The target is tellurite resistance protein TerB from Bacillaceae.

Target sequence: MFLNVLTQNEKETFLLLAHQIAKSNGILDEKEQKMLEEYRNEMDITTKVQLEDTQDVKNLIKNFESDKSKRIAFLEGLAVAFADGIYHEEQKQLIEELKNDFNITEEDYQNFKSWIVKSNYMYEQAEKLIEV

Starting minibinder sequence: SELEEAEKLLEAAKGMNAKDAKKTLDEVAKKAEGLSLEEAKKVGEMMAEMFLKDDPKDAEWLLNKVEKADSKSEMLLVIEEGAVLIADKKDNQ

The two are predicted to dock like this:
């Protein structure tokens, strides 16, 4: 829900970044495609963003203009890695690169990871309450 | 074996504070990269049984994730999630 704070350019850049995280195992499946569409809708992106297979992550990170936007992008990007249910070595390497490039401390990284796991747990408990 | 090493790390983590347990459980997650899917599922079950049995909702959550994992990559994520949950529980006690 923090994506609404991003500029339009940062939102478009995040969509490209999320695509790279989701496809780091080489194949973008139906679940990952749906997740990317949900991000596009949530960010109200009206322009067509080209999801290219060869986009260099280091070029993408340059488009985040503030420490706050970098931390938002990192947190939401880490959530992508956890949400698609795939924790491949290439995803781990990509997350480590982002952590370093966005100046995320190890303590911050652990706090972000903890928050994502707890959020998913709480969300899943709420889903059980809704189902009959 | 990698499984035996992971099991020893889990046993060692039982008596640790939250910070040290998290570091040890992160090492378990790294060891799991060398395991088969079946072996990784055993690690996840041990995590639930050893650390979460006094909180049935947390144990059930983790065990359900273990049961539904269909690949090694999914199971590695489940182990990471378990490590976070266990450390958080120790920190709150």
């Amino acid at each position: 829900m923090f994506l609404n704070v991003l500029t339009q350019n940062e939102k478009e850049t995040f969509l490209l970044l999320a695509h790279q995280i989701a496809k780091s195992n080489g194949i973008l499946d139906e679940k990952e495609q749906k997740m990317l569409e949900e991000y596009r809708n949530e960010m109200d992106i009206t322009t067509k963003v080209q999801l290219e297979d060869t986009q260099d992550v280091k070029n993408l990170i340059k488009n985040f203009e503030s420490d706050k936007s970098k931390r938002i992008a990192f947190l939401e990007g880490l959530a992508v890695a956890f949400a698609d249910g795939i924790y491949h070595e290439e995803q781990k390497q990509l997350i480590e690169e982002l952590k370093n490039d966005f100046n995320i401390t190890e303590e911050d990284y652990q706090n972000f990871k903890s928050w994502i796991v707890k959020s998913n747990y709480m969300y899943e408990q709420a889903e059980k309450l809704i189902e009959v | 074996s990698e499984l035996e090493e992971a099991e020893k790390l889990l046993e060692a983590a039982k008596g640790m504070n939250a910070k040290d347990a998290k570091k040890t459980l992160d090492e378990v997650a790294k060891k799991a990269e060398g395991l088969s899917l079946e072996e990784a599922k055993k690690v996840g079950e041990m995590m639930a049984e050893m650390f979460l049995k006094d909180d049935p909702k947390d144990a059930e959550w983790l065990l359900n994730k273990v049961e539904k994992a269909d690949s090694k990559s999914e199971m590695l994520l489940v182990i990471e999630e378990g490590a976070v949950l266990i450390a958080d529980k120790k920190d709150n006690q």

All structures and binding changes described here come from a model's predictions for each variant, not from measurement.

The first mutant of the binder is p.Glu33Ser/p.Glu74Lys, and its predicted consequence for complex formation is a gain. The starting design has no reliable placement on the target, whereas here Lys74 grazes target Gly85 and Ile86, and Ser33 makes no lasting contact. Shedding negative charge may help, but such sparse contacts do not explain the gain. This mutant becomes the baseline, on which each new mutant is built until a better one replaces it.

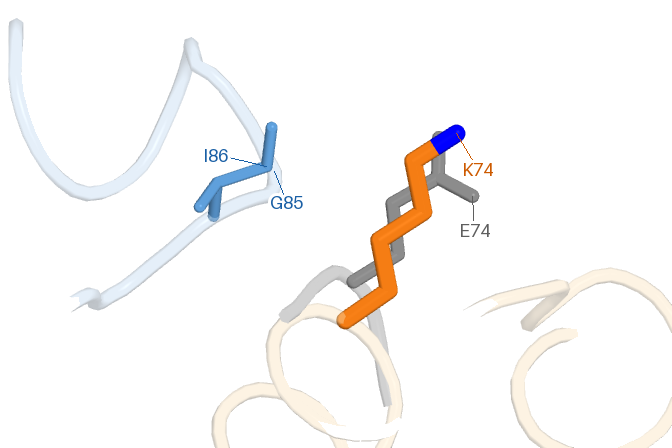
The p.Glu74Lys mutation beside target Gly85 and Ile86, with the old side chain gray, the new one orange and target residues blue. The close-ups each come from a single predicted structure, whose polar contacts are dashed; only those that persist from model to model count as bonds in the text.

Once p.Trp61Phe/p.Lys65Tyr is introduced, the binder is predicted to bind far more loosely. In the baseline, Trp61 rests against target Tyr121 and hydrogen-bonds to target Glu124, which also forms a salt bridge with binder Lys65. Phenylalanine lacks the indole NH and tyrosine lacks the positive charge, which may be why no convincing complex emerges.

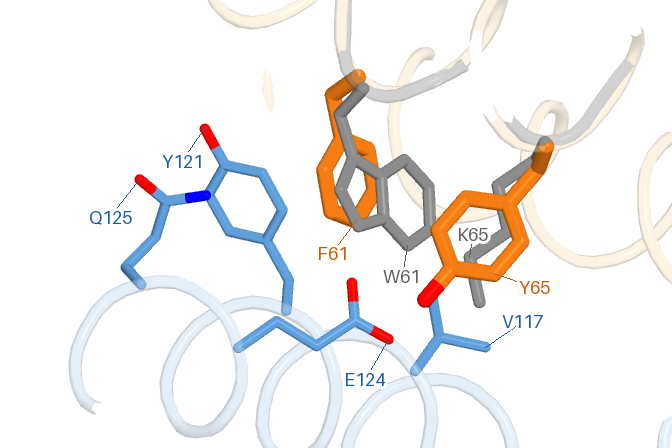
The p.Trp61Phe/p.Lys65Tyr mutant laid onto the baseline pose, near target Tyr121 and Glu124.

Carrying p.Asp58Trp/p.Glu80Met, the binder is expected to attach much less firmly. Asp58 had offered a hydrogen bond to target Tyr121, and Glu80 a salt bridge to target Lys113. Both carboxylates give way to largely nonpolar groups, and the binder's position becomes uncertain. Either added bulk or the missing charge pair could be responsible.

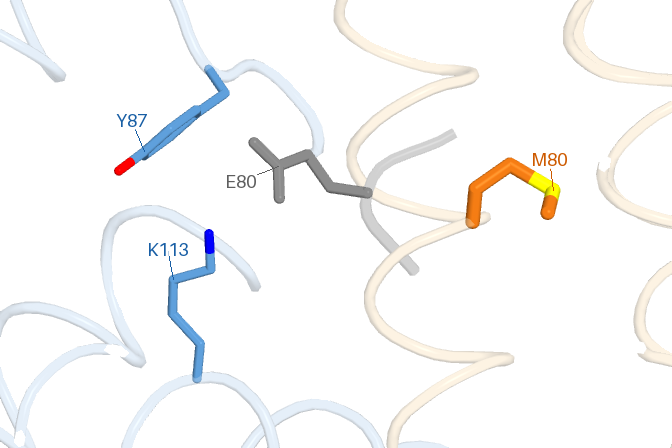
The p.Glu80Met mutation overlaid on the baseline pose, with target Tyr87 and Lys113.

Where p.Ala29Leu/p.Leu77His is made, predicted affinity climbs sharply. Ala29 had no consistent partner, but the longer leucine reaches target Tyr87. His77 keeps the contacts of Leu77 with target Phe82 and Gly85, while exchanging target Tyr87 for Ile86. Binder Leu76 and Glu80 now also lie against that tyrosine, and the backbone of binder Ser73 hydrogen-bonds to its backbone. The target loop appears better seated, although neither mutation can be credited alone. Both pass into the baseline.

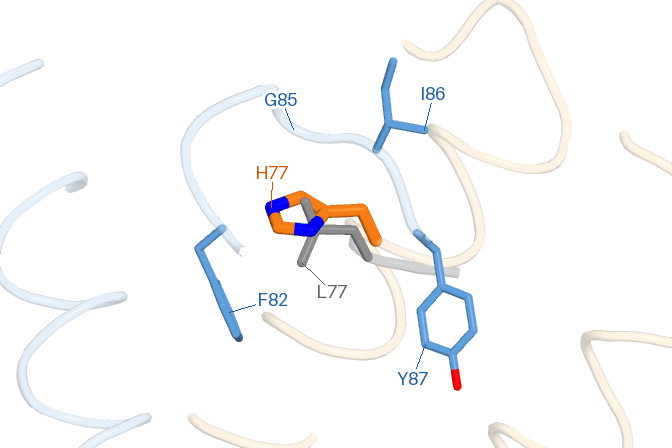
The p.Leu77His mutation among target Phe82, Gly85, Ile86 and Tyr87.

The p.Trp61Tyr/p.Leu77His reversal mutant, written against the baseline as p.Trp61Tyr/p.His77Leu, is modelled as a looser binder. Tyr61 still meets target Tyr121 but lacks tryptophan's hydrogen bond to target Glu124. The restored Leu77 touches target Tyr87 again, while binder Glu80 loses contact with that ring. The cost could lie in the missing bond, the rearranged packing or both.

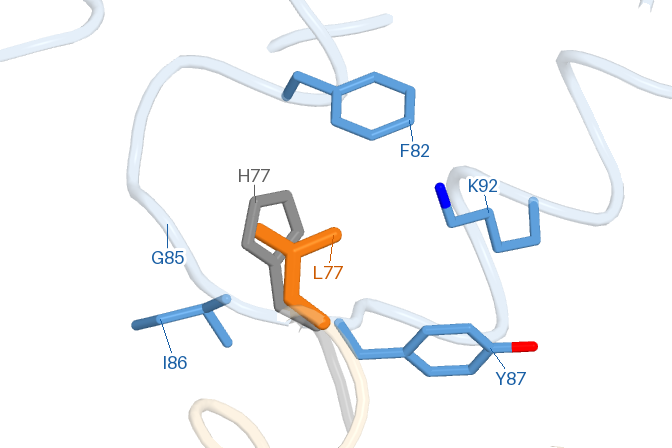
The p.His77Leu mutation with target Phe82, Gly85, Ile86, Tyr87 and Lys92.

With p.Lys74Glu/p.Leu76His, predicted binding weakens greatly. Lys74 had skimmed target Gly85 and Ile86, and Leu76 had given target Tyr87 a hydrophobic surface to lean on. Reversing a charge and adding polarity beside the same loop plausibly disturbs its seating, but the modelled complex is too uncertain to show how.

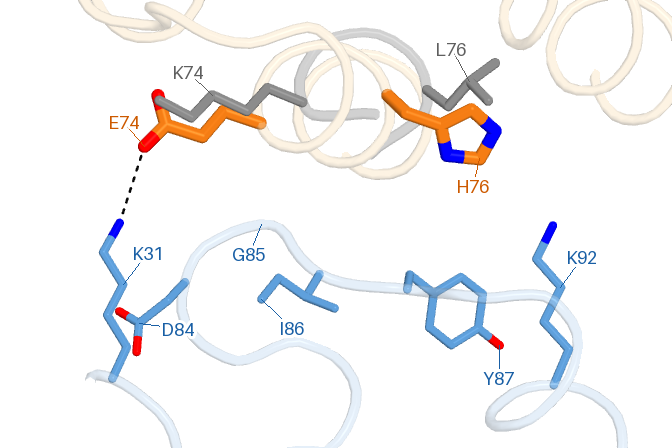
The p.Lys74Glu/p.Leu76His mutations near target Asp84, Gly85, Ile86 and Tyr87.

For p.His77Phe/p.Ala87Leu, the computed effect on complex formation is negligible. Phe77 retains the histidine's partners and adds target Tyr87, which binder Glu80 relinquishes. Binder Leu87 just reaches target Gln110, where alanine had no stable contact. Elsewhere, binder Lys22 gains a salt bridge to target Glu106, and binder Lys57 a backbone hydrogen bond to target Tyr121. Extra contacts need not mean a better design, and the baseline stands.

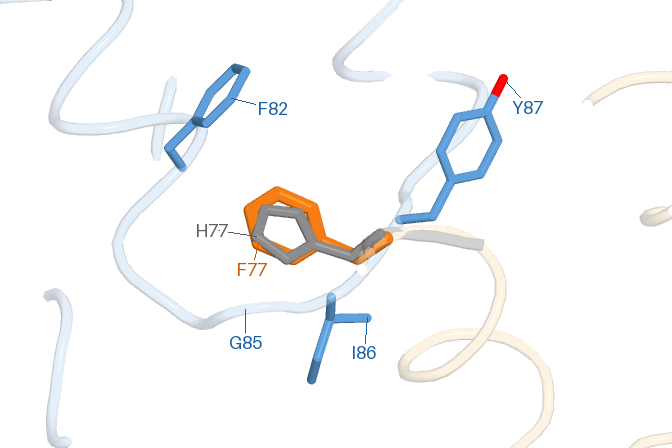
The p.His77Phe mutation beside target Phe82, Gly85, Ile86 and Tyr87.

Once p.Lys22Asn/p.Asp88Leu is in place, the binder is expected to hold the target much more loosely. Lys22 had lain against target Gln110, while Asp88 had hydrogen-bonded to target Ser114 and paired with target Lys118. Asparagine has less reach than lysine, and leucine can make neither polar interaction, which may account for the lack of a dependable docking position.

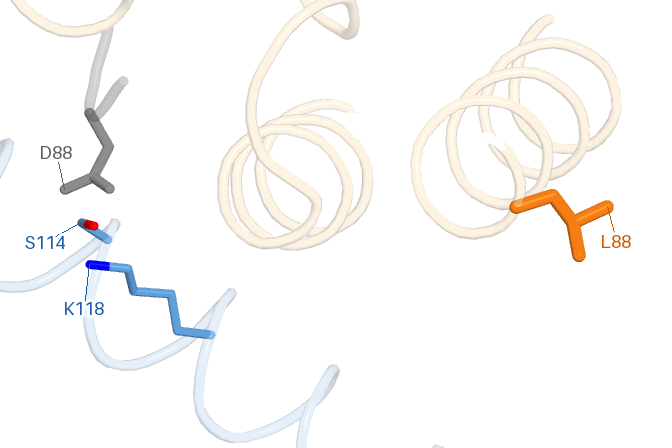
The p.Asp88Leu mutation superimposed on the baseline pose, with target Ser114 and Lys118.

Carrying p.Trp61Ser/p.Glu80Arg, the binder is predicted to attach far less firmly. Serine removes the ring that engaged target Tyr121 and Glu124. Arginine puts a positive charge where Glu80 bridged target Lys92 and Lys113, probably turning attraction into repulsion. With two separate patches altered, no trustworthy arrangement remains.

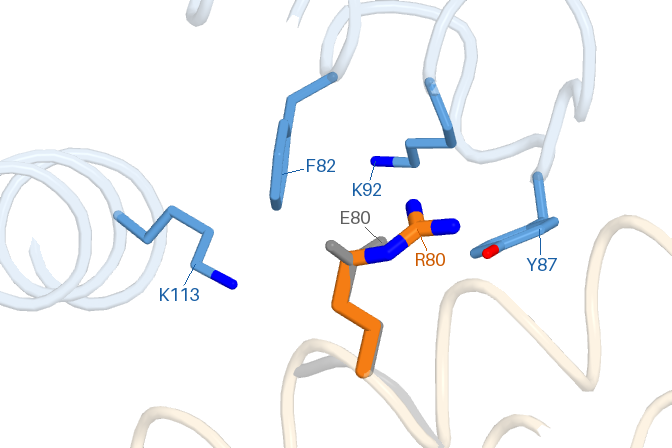
The p.Glu80Arg mutation laid onto the baseline pose, near target Tyr87, Lys92 and Lys113.

Where p.Leu29Phe/p.Glu81His is made, computed affinity drops steeply. Leu29 had fitted against target Tyr87, and Glu81 against target Val117. Rigid rings may fit these spaces poorly, but the mutant cannot be placed reliably enough to establish a cause.

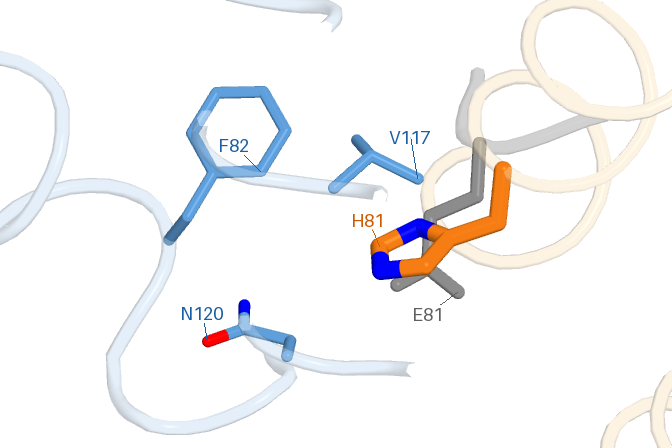
The p.Glu81His mutation with target Phe82, Val117 and Asn120.

The p.Ser33Glu/p.Asp58Leu mutant is modelled as a tighter binder than the baseline. Unlike serine, the restored Glu33 hydrogen-bonds to target Tyr87, though it sits near the like charge of target Glu89. Leu58 lies against target Tyr121 as aspartate did, and a backbone hydrogen bond preserves a polar link, so a nonpolar side chain may suit that ring better. Binder Trp61 gains contact with target Val117, while binder Lys65 loses its salt bridge to target Glu124. Both mutations are carried forward, their separate contributions unresolved.

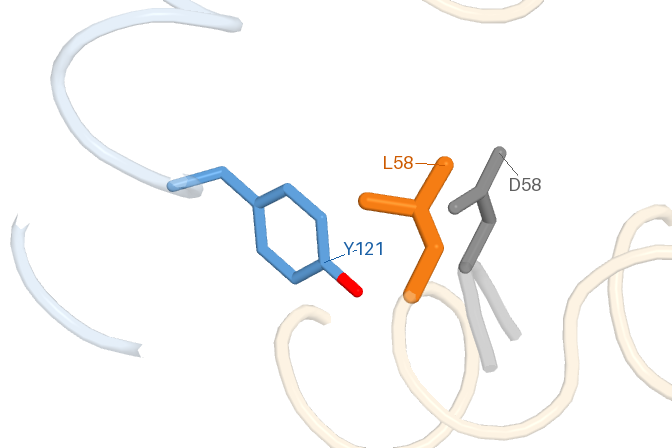
The p.Asp58Leu mutation beside target Tyr121.

With p.Glu80Pro/p.Glu81Asp, modelled binding weakens severely. Proline cannot replace the salt bridges from Glu80 to target Lys92 and Lys113, and its lack of a backbone NH tends to disrupt a helix. Aspartate shortens the side chain that met target Val117. No clear binding mode survives, and chemistry makes proline the stronger suspect.

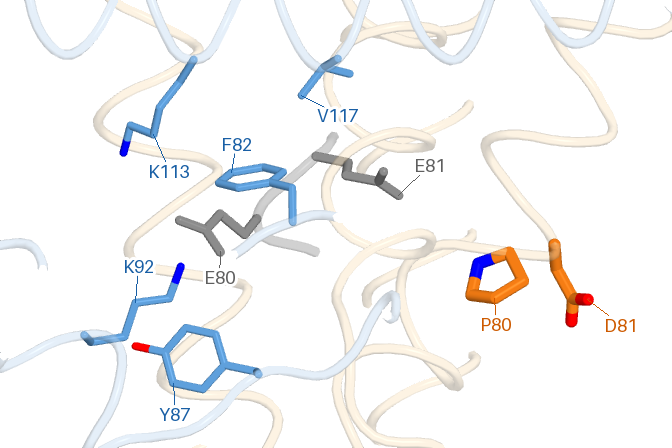
The p.Glu80Pro/p.Glu81Asp mutant overlaid on the baseline pose, with target Lys92, Lys113 and Val117.

For p.Glu81Arg/p.Leu85His, the predicted consequence for complex formation is a loss. Both positions keep touching target Val117. Arg81 adds contact with target Asn120 and a hydrogen bond to the backbone of target Phe82, while His85 extends to target Lys118 and Tyr121. However, binder Trp61 parts from target Val117 and binder Asp88 from target Ser114, losses that may outweigh the additions.

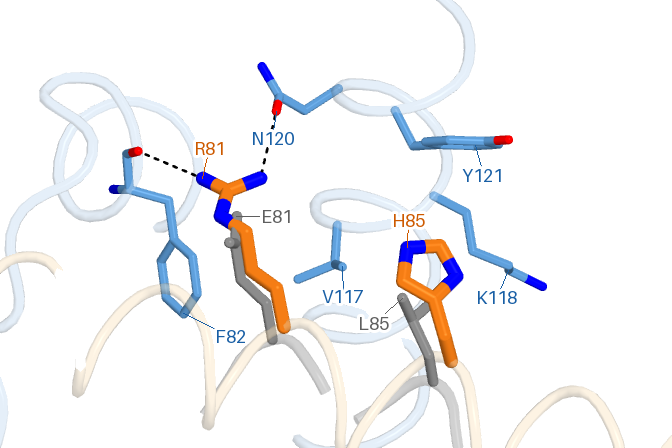
The p.Glu81Arg/p.Leu85His mutations among target Phe82, Val117, Lys118, Asn120 and Tyr121.

Once p.Ser73Asp/p.Leu76Phe is introduced, the binder is computed to bind far more loosely. Both new side chains touch target Tyr87, but the backbone hydrogen bond made by Ser73 disappears. Binder Leu29 and Glu33 also lose their hold on that tyrosine, and binder Lys22 leaves target Gln110. Larger side chains may shift the partners enough to break even a bond between backbones.

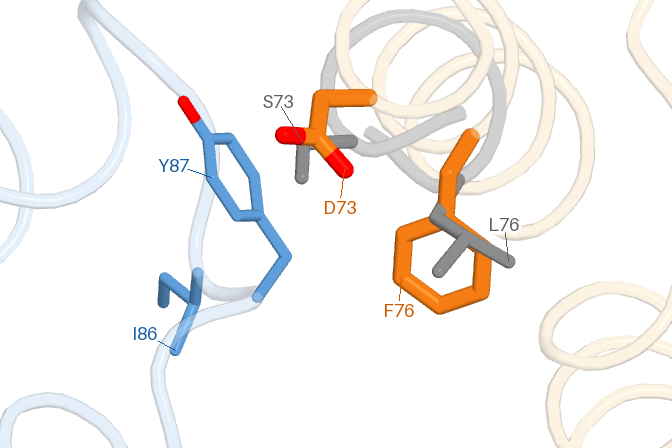
The p.Ser73Asp/p.Leu76Phe mutations next to target Ile86 and Tyr87.

Carrying p.Ser73Val/p.Asp88Glu, the binder is expected to attach with much less firmness. Val73 only brushes target Tyr87, which loses its hydrogen bonds to binder positions 73 and 33. Glu88 preserves the salt bridge to target Lys118 but gives up aspartate's contact and hydrogen bond with target Ser114. Conserving charge need not conserve geometry, although either mutation could cause the decline.

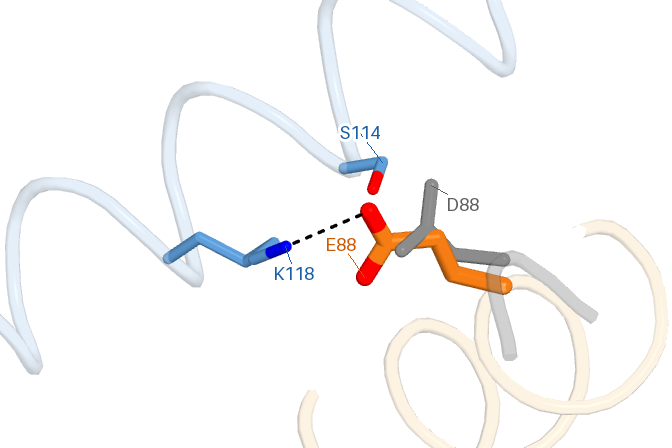
The p.Asp88Glu mutation with target Ser114 and Lys118.

Where p.Lys22Arg/p.Glu33Asp is made, predicted affinity is essentially preserved. Arg22 meets target Gln110 as lysine did. The shorter Asp33 withdraws from both the hydrogen bond to target Tyr87 and the nearby charge of target Glu89, so a lost attraction and a relieved repulsion may cancel. Neither mutation is retained.

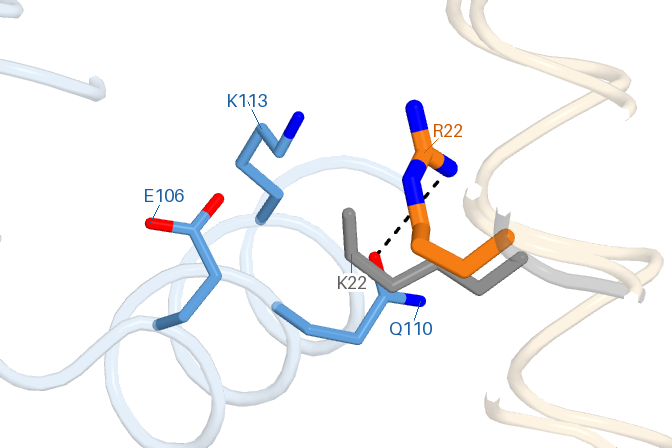
The p.Lys22Arg mutation near target Glu106, Gln110 and Lys113.

The p.Glu33His/p.Glu81Asp mutant is modelled as roughly on par with the baseline, which stays in place. His33 lies against target Tyr87 instead of hydrogen-bonding to it, and bonds to target Glu89. Asp81 maintains the contact with target Val117. Its tolerance here supports the inference that proline did the damage in p.Glu80Pro/p.Glu81Asp.

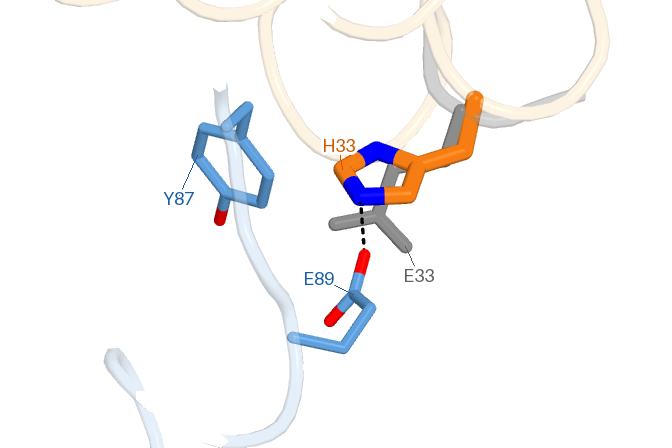
The p.Glu33His mutation beside target Tyr87 and Glu89.

With p.His77Phe/p.Glu80Asp, computed binding weakens drastically, and the binder has no well-defined placement. Phenylalanine was tolerated earlier in place of His77 against target Phe82, Gly85 and Ile86, so suspicion falls on Asp80. One methylene shorter than glutamate, it may be unable to rest on target Tyr87 while reaching target Lys92 and Lys113.

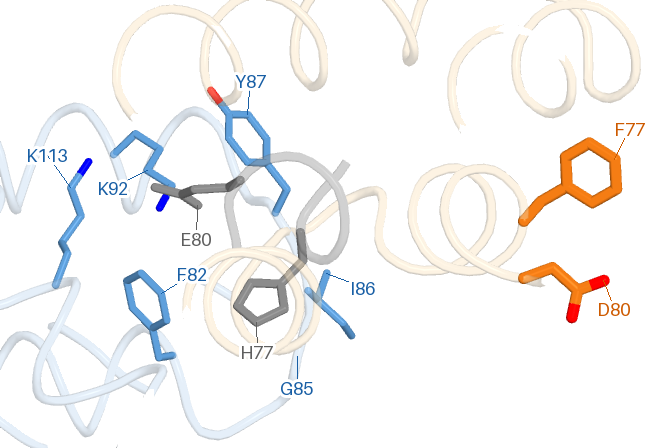
The p.His77Phe/p.Glu80Asp mutant laid onto the baseline pose, with target Phe82, Tyr87, Lys92 and Lys113.

For p.Leu58Phe/p.Lys74Gly, the expected effect on complex formation is a loss. Phe58 still touches target Tyr121 but without the backbone hydrogen bond, and Gly74 grazes target Gly85 but no longer Ile86. Binder Trp61 and Asp88 lose packing against target Val117 and Ser114, respectively. A bulkier ring may displace its neighbors, and glycine may loosen its helix.

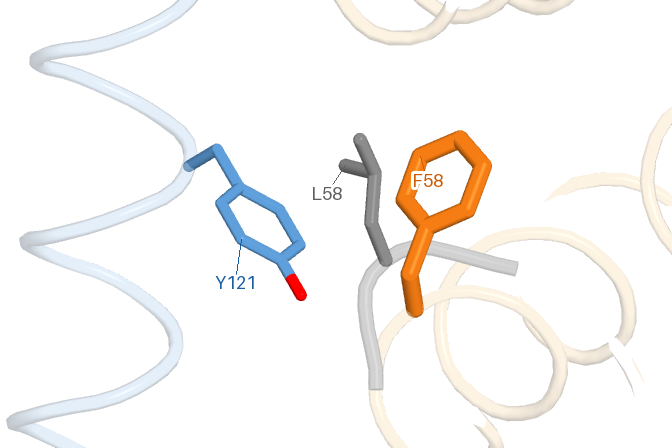
The p.Leu58Phe mutation next to target Tyr121.

The best design overall is therefore the baseline established by p.Ser33Glu/p.Asp58Leu. Because position 33 has returned to glutamate, it differs from the start by p.Ala29Leu/p.Asp58Leu/p.Glu74Lys/p.Leu77His. It is predicted to bind far better than the starting design, with a confidently modelled interface.

Final sequence: SELEEAEKLLEAAKGMNAKDAKKTLDEVLKKAEGLSLEEAKKVGEMMAEMFLKDDPKLAEWLLNKVEKADSKSKMLHVIEEGAVLIADKKDNQ

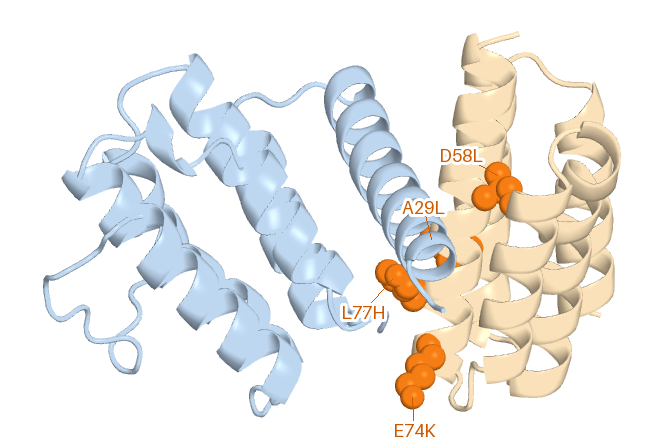
The whole final complex, with the target pale blue, the binder pale orange and side chains that differ from the start as orange spheres.

The predictions favor a binder that holds both the target loop around Tyr87 and the helical face from target Gln110 to Glu124. At the loop, they favor leucines at binder positions 29 and 76, a small serine at 73 with its backbone hydrogen bond, and histidine at 77, where phenylalanine also seems acceptable. Lysine is the preferred residue at binder position 74, despite its faint contacts.

Along the helical face, they favor nonpolar packing by binder Leu58, Trp61, Val84 and Leu85 around target Val117 and Tyr121, with the tryptophan also bonding to target Glu124. They also favor acids of particular lengths: binder Glu80 for target Lys92 and Lys113, and binder Asp88 for target Ser114 and Lys118. There appears to be latitude at binder position 33, and for conservative changes at 22 and 81.

Since the mutations come in pairs, these preferences remain inferences. On that footing, the binder changes to avoid are shrinking Trp61, enlarging Ser73, putting rings in place of the interface leucines, and altering the charge or length of Glu80 or Asp88.